Engineer: The target is a transcription elongation factor from Candidatus Verstraetearchaeota, possibly just one domain. Our site spans strands and helical surface, mixing charged and hydrophobic side chains. How can a nanobody bury the greasy parts without stranding the charges?

The target: MGGRKRRKIIKKPPKRLPTVFACPNCGNKSISIDVKKEEGRALVRCGVCGIKAEVQISPIEDAVDAYGKFIDDYYHERKLIVAQAGS

The starting nanobody, numbered sequentially along its chain: EVQLQASGGGLVQAGGSLRLSCAASGRTSDTYVTAWFRQAPGKEREFVTAISWLGRSTSYTDSVKGRFTISRDNAKNTVYLEMNSLKPEDTAVYYCATGNGIFSNNTRLPEFYDYWGQGTQVTVSS

Predicted structure:
């Protein structure tokens, strides 16, 4: 009995399906991400509203990490609008 | 859906000033970056300047720094280019363009932009 020694949990992408995320700009689930690991960047684009961005990624990062960075970049710009309205 | 109207070009002597306008109309869009490009006869269209939606981020090609200023008035859906100390080498058709995206180094590339204006001629005589 291996006790707590667990089989290796391999965190592979479950499928090579297009990764689709919610767009913060238009609200549709239409964000696609093209990860360019050899270039250290990812290209983010919304298929509905056309918003696009480029984020920097490390060799161990994937589309989910790139999406998180895109969300941070998007709301950084918007943060000043919200802060002005709130103050 | 979005139409861009560039205006304000003309003939001016070297050392003079012009103000270009880029007015957006048509369907509402979240145009986050607006840029000016220019094209002299026989040359490729080149990046001049860009501004983010809030105006906090701007970029200028080196040859216009200190002479050109980009600004925007979101209440009028209009972006301006103030051109001072004009030189004959500034002679070109100036195009405005808008793209839906986050301001970055790729906003210097024509491929970033989704909508383009017709252009306005700037001619600077010596």

Analyst: Every structure and binding effect here is inferred by computation, not observed. Each design is compared with the best so far, the parent sequence. The starting nanobody has no reliably predicted pose, so its contacts are unknown.

Engineer: Good or bad for binding: Asp114Gln, in the binder's CDR3?

Analyst: Bad, the predictions say. The pose stays uncertain, so no contact explains it.

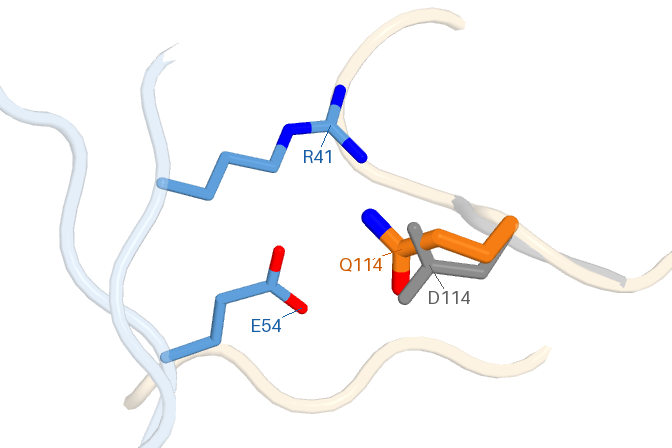
Asp114Gln near target Arg41 and Glu54, with the old binder overlaid on the new pose, the old side chain gray, the new orange and target residues blue. Throughout, dashed lines are the polar contacts of just the one model drawn; the discussion ignores those that don't recur across predictions.

Engineer: Is binding enhanced by Phe112Leu, also in CDR3?

Analyst: No, predicted binding is diminished. Again there is no dependable pose to interpret.

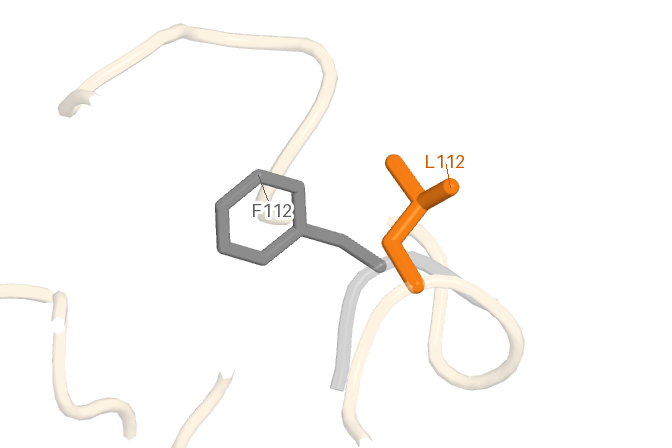
Phe112Leu, with the old binder overlaid on the new pose and no target residue close enough to draw.

Engineer: Would Asn106Phe, in the same loop, be a step backward?

Analyst: No, a large predicted step forward, and it becomes the parent sequence. A confident pose appears, with Phe106 against target Lys52, Ala53 and Glu54. The ring probably anchors the loop by covering the strand's nonpolar atoms.

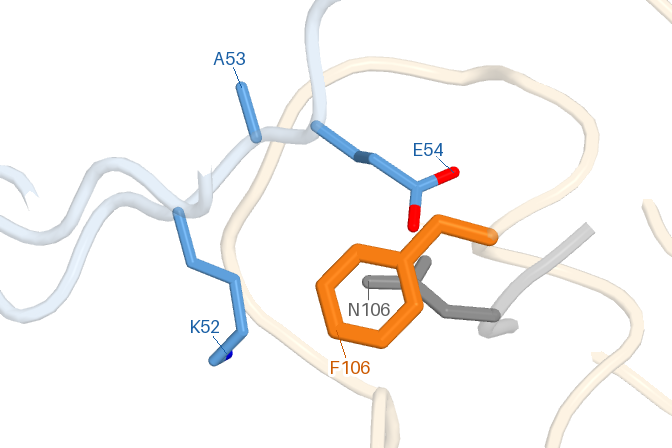
Asn106Phe with target Lys52, Ala53 and Glu54.

Engineer: Binder Asn100 hydrogen-bonds to target Cys49's backbone and to Lys52, and touches Gly50 and Ile51. Is Asn100Arg good or bad?

Analyst: Very bad for predicted binding, with no credible pose left. Arginine may be too long for a spot so near the target's backbone.

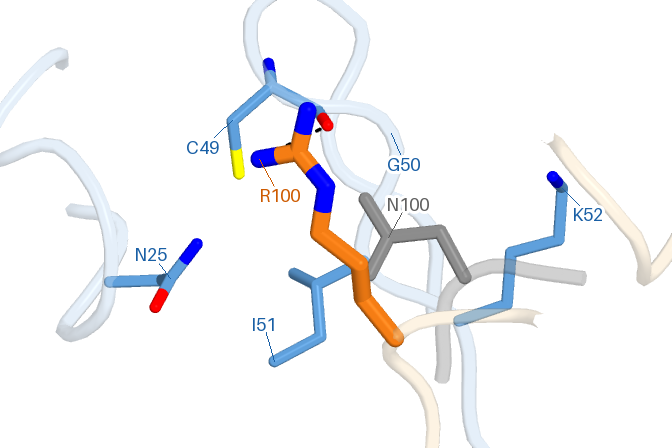
Asn100Arg with target Asn25 and Cys49 through Lys52.

Engineer: Ser52, in the binder's CDR2, only grazes target Glu77. Does Ser52Tyr enhance binding?

Analyst: No, modelled binding drops sharply and the pose becomes uncertain. Perhaps there is no room for a ring.

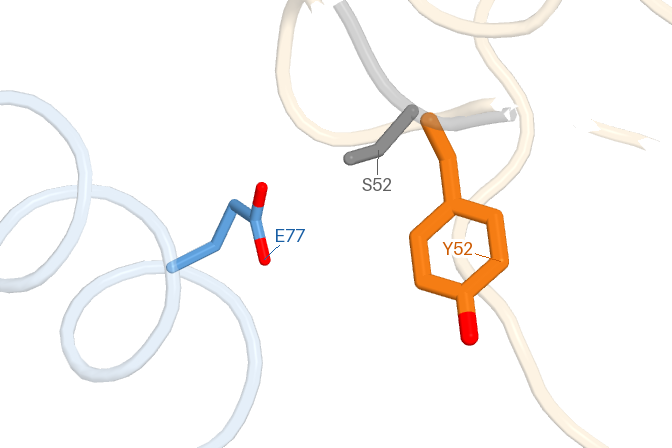
Ser52Tyr, overlaid on the earlier pose, with target Glu77.

Engineer: Take Asn100Leu+Gly101Phe+Phe106Leu. Binder Gly101 brushes target Ile51 and Lys52, while Asn100 and Phe106 hold the contacts described. A step backward?

Analyst: Yes, predicted binding worsens greatly. Leu100 keeps the backbone pairing with target Lys52 and Phe101 leans on that lysine, but Leu106 hardly reaches Ala53 and Glu54. CDR1 and CDR2 lose packing too. No single edit can be blamed.

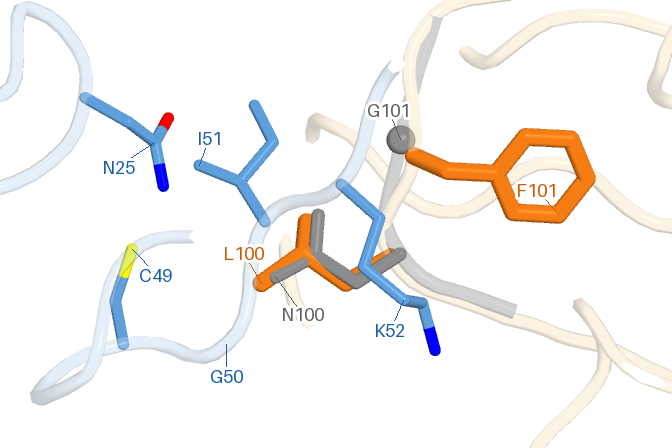
Asn100Leu+Gly101Phe with target Asn25 and Cys49 through Lys52.

Engineer: Binder Asp30 salt-bridges target Arg78 and touches Ile81, Leu54 rests on Ile81 and Gln84, and Phe112 packs against and hydrogen-bonds to Lys52. Good or bad: Asp30Asn+Leu54Lys+Phe112Ala?

Analyst: Very bad, by prediction, and no pose is trustworthy. Removing a charge pair and two hydrophobic side chains together may be too much.

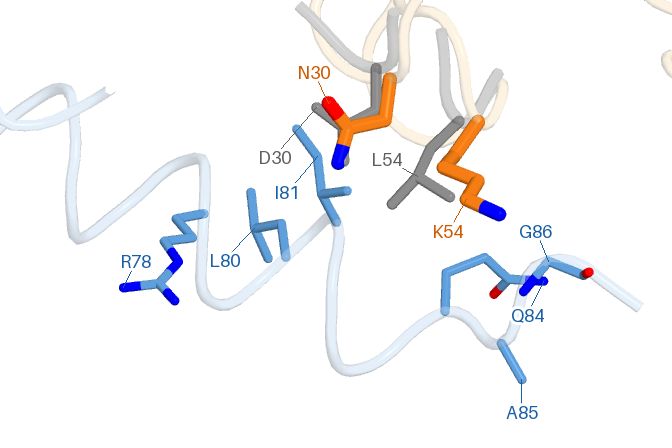
Asp30Asn+Leu54Lys with target Arg78, Leu80, Ile81 and Gln84.

Engineer: Thr31, in the binder's CDR1, sits against target Ile51. Is binding enhanced by Thr31Gln?

Analyst: No, it is predicted to be much diminished. Gln31 finds no lasting contact, binder Asp30 loses target Arg78 and Ile81, and Phe106 loses Ala53. A long polar side chain seems to unseat CDR1.

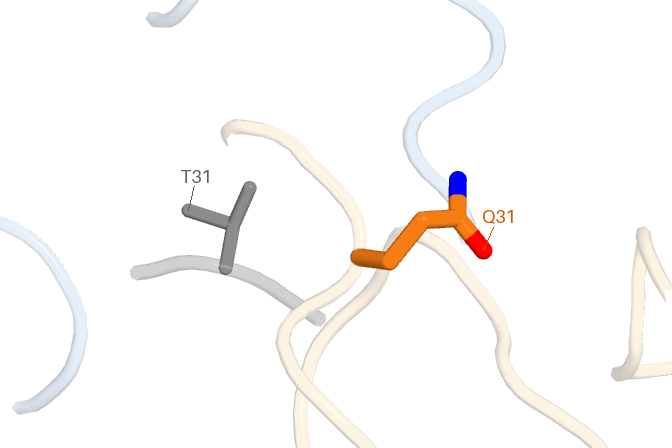
Thr31Gln, with the old binder overlaid on the new pose and no target residue close enough to draw.

Engineer: Would Asn100Glu, replacing the asparagine that bonds to target Cys49 and Lys52, set us back?

Analyst: Yes, computed binding worsens. Glu100 keeps the Lys52 backbone pairing and bonds to target Asn25, but gives up Cys49 and Gly50. Other contacts shift both ways. Extra length may again fit poorly.

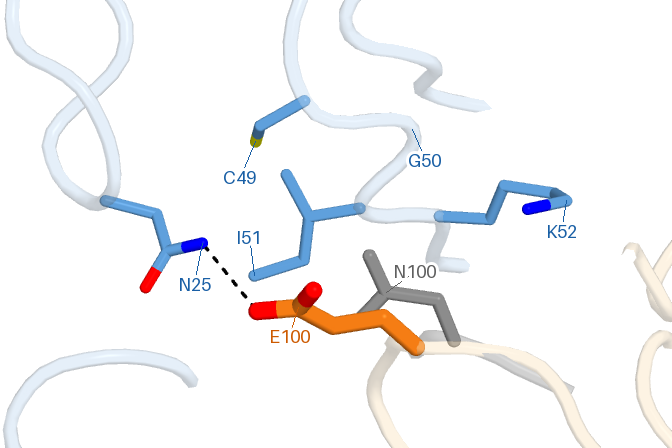
Asn100Glu with target Asn25 and Cys49 through Lys52.

Engineer: Binder Leu54 lies on the helix, Phe106 lies on the strand, and Asp114 salt-bridges target Lys52. Good or bad: Leu54Trp+Phe106Val+Asp114Thr?

Analyst: Very bad in the predictions, with no convincing pose. Three contact points change at once, so their effects cannot be separated.

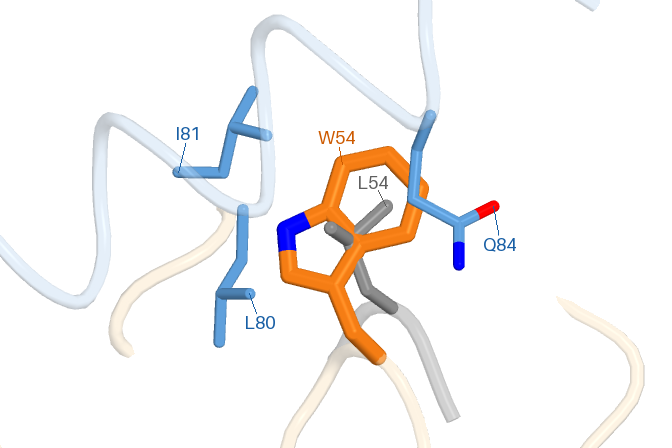
Leu54Trp with target Leu80, Ile81 and Gln84.

Engineer: Does Asn100Pro, at that same asparagine beside target Cys49 through Lys52, enhance binding?

Analyst: Yes, predicted binding is enhanced, and this becomes the parent sequence. Pro100 loses the Cys49 bond but keeps Gly50, Ile51 and the Lys52 backbone pairing. The backbones of binder Asn105 and Phe106 now bond to target Glu54, and Leu54 reaches Leu80, though Thr31 and Arg56 each lose a contact. Compact, rigid proline plausibly holds CDR3 in shape.

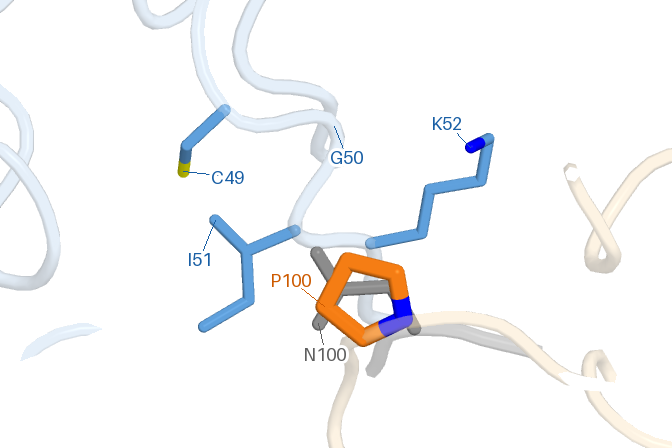
Asn100Pro with target Cys49 through Lys52.

Engineer: Binder Phe106 now packs against target Leu43 and Lys52, its backbone bonding to Glu54. Is Phe106Gly a step backward?

Analyst: Yes, a large one in the model. Gly106 keeps that bond, but the packing disappears, along with binder Asn105's bond to Glu54. The ring itself appears to matter.

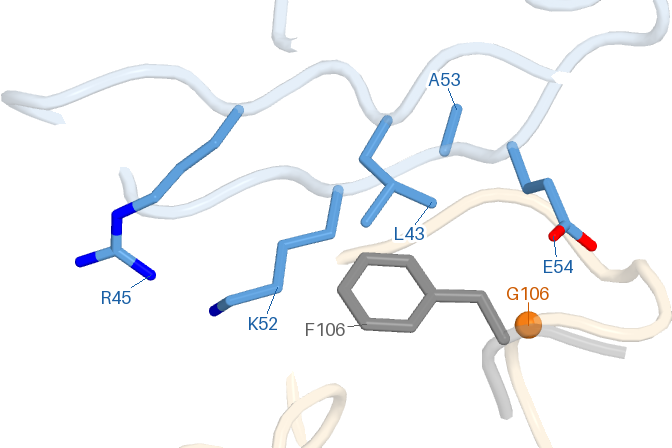
Phe106Gly with target Leu43, Arg45 and Lys52 through Glu54.

Engineer: Binder Phe112 also lies against target Lys52. Good or bad: Phe112Lys?

Analyst: Very bad for expected binding, and the pose is no longer reliable. Losing aromatic packing probably hurts, and the added positive charge may repel Lys52.

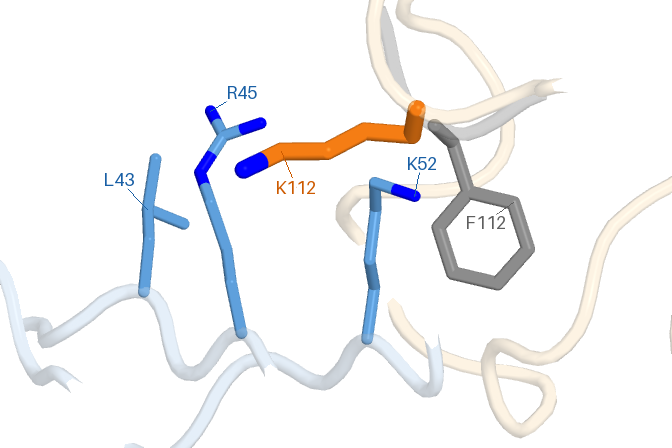
Phe112Lys, overlaid on the earlier pose, with target Leu43, Arg45 and Lys52.

Engineer: Binder Arg56 has no stable contact, while Asn105 and Phe106 both bond to target Glu54. Is binding enhanced by Arg56Thr+Asn105Tyr+Phe106Leu?

Analyst: No, predicted binding falls steeply, leaving no clear pose. Losing the Phe106 ring is a suspect, but is not isolated here.

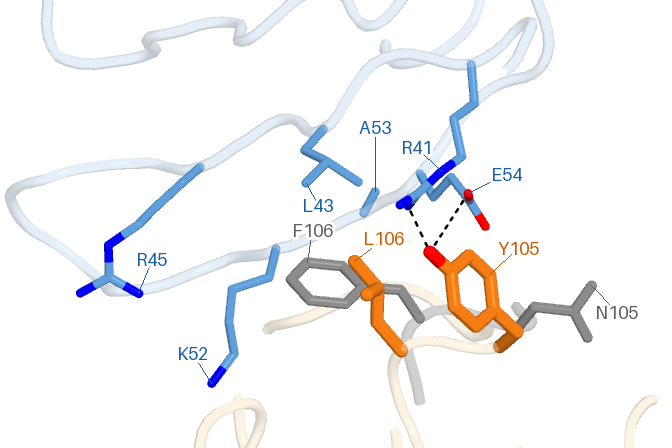
Asn105Tyr+Phe106Leu with target Leu43, Arg45 and Lys52 through Glu54.

Engineer: Binder Ser57 holds no steady contact, and Pro100 and Phe106 lie along the strand. Would Ser57Ile+Pro100Asn+Phe106Ile be a step backward?

Analyst: Yes, modelled binding is far worse. Ile57 finds no partner and Asn100 recovers its old bonds. Ile106 touches target Ala53 and Glu54 rather than Leu43 and Lys52, and helix contacts are lost. Hydrophobicity alone may not suffice at 106, though the edits are confounded.

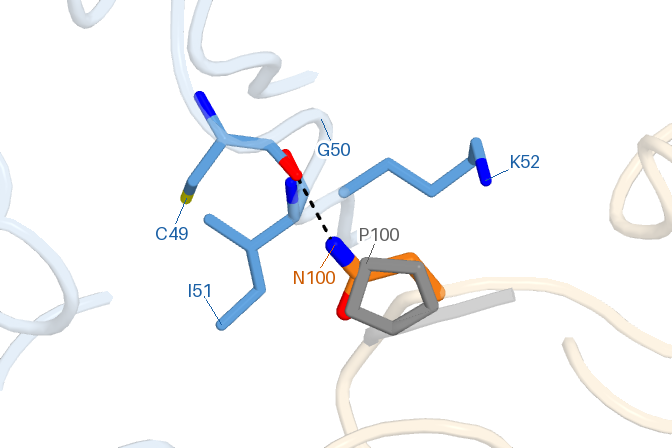
Pro100Asn with target Cys49 through Lys52.

Engineer: Binder Asp30 pairs with target Arg78 and touches Ile81, Thr31 now just skims Asn25, Tyr74 and Arg78, and Trp53 has no steady partner. Good or bad: Asp30Ser+Thr31Ile+Trp53Ser?

Analyst: Good, by prediction, so all three enter the parent sequence. The salt bridge goes and both serines touch only lightly, but Ile31 nestles against target Tyr74, Glu77, Arg78 and Ile81. That packing may outweigh the lost charge pair, although no edit earns the credit alone.

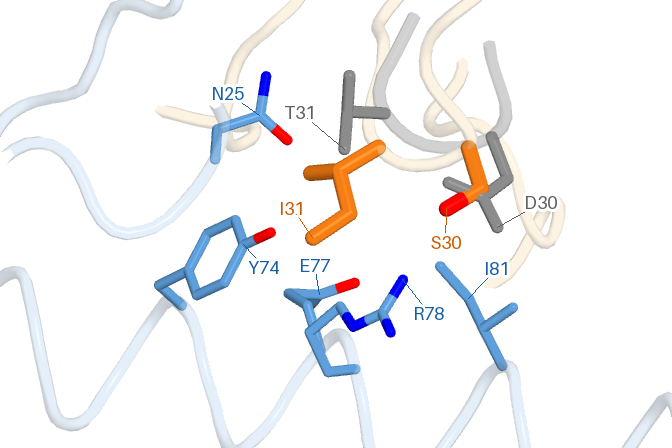
Asp30Ser+Thr31Ile with target Tyr74, Glu77, Arg78 and Ile81.

Engineer: Binder Glu111 scarcely reaches target Lys52. Does Glu111Asp enhance binding?

Analyst: No, predicted binding is essentially unaltered, so the parent sequence stays. Asp111 keeps the same charge and the same marginal contact.

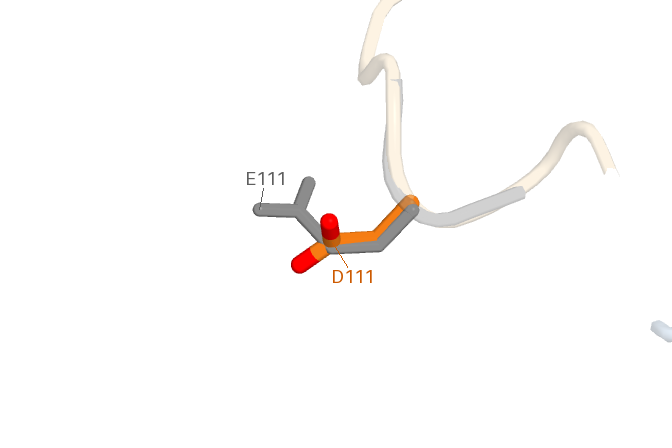
Glu111Asp, with no target residue close enough to draw.

Engineer: Binder Ile102 pairs backbones with target Lys52 and packs against Ala53, Phe70, Asp73, Tyr74 and Glu77. Glu111 grazes Lys52, and Phe112 rests on it. Is Ile102Val+Glu111Pro+Phe112Asp a step backward?

Analyst: Yes, predicted binding worsens greatly and the pose becomes doubtful. Trimming a well-packed side chain, constraining the backbone or removing the ring could each contribute.

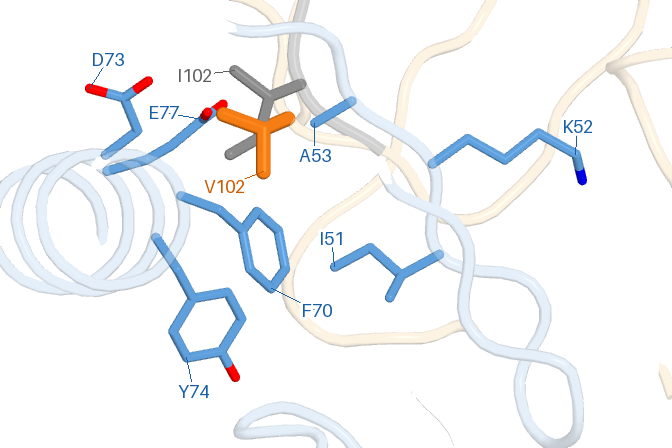
Ile102Val with target Lys52, Ala53, Phe70, Asp73, Tyr74 and Glu77.

Engineer: Which design is best overall, and what does this target want?

Analyst: The best carries Asp30Ser+Thr31Ile+Trp53Ser+Asn100Pro+Asn106Phe, with a confident interface and far better predicted binding than the start.

Its sequence: EVQLQASGGGLVQAGGSLRLSCAASGRTSSIYVTAWFRQAPGKEREFVTAISSLGRSTSYTDSVKGRFTISRDNAKNTVYLEMNSLKPEDTAVYYCATGPGIFSNFTRLPEFYDYWGQGTQVTVSS

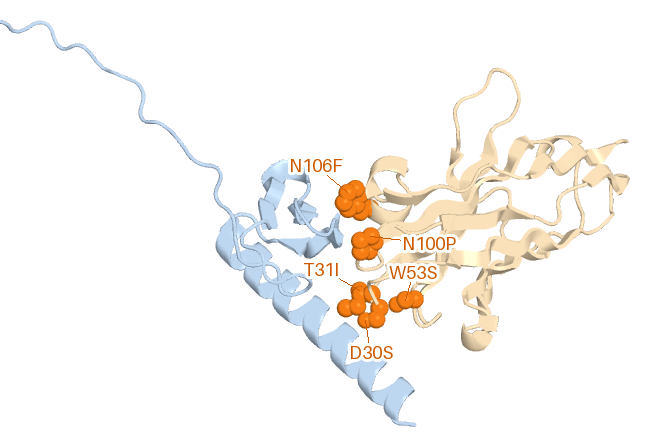
The final complex, with the target pale blue, the binder pale orange and side chains changed from the start as orange spheres.

Analyst: The predictions favor a CDR3 laid along the target's strand, with compact Pro100 and hydrophobic Ile102 pairing backbones with Lys52, and Ile102 also reaching the helix. Target Lys52 is central: binder Phe106 and Phe112 pack against it while Asp114 supplies the opposite charge. Binder backbone at 105 and 106 bonds to target Glu54. On the helical surface, the predictions favor aliphatic Ile31 and Leu54 around target Ile81, though neither benefit was isolated. They argue against long charged side chains at binder position 100, glutamine at 31, tyrosine at 52, and giving up either the aromatic rings at 106 and 112 or the acid at 114.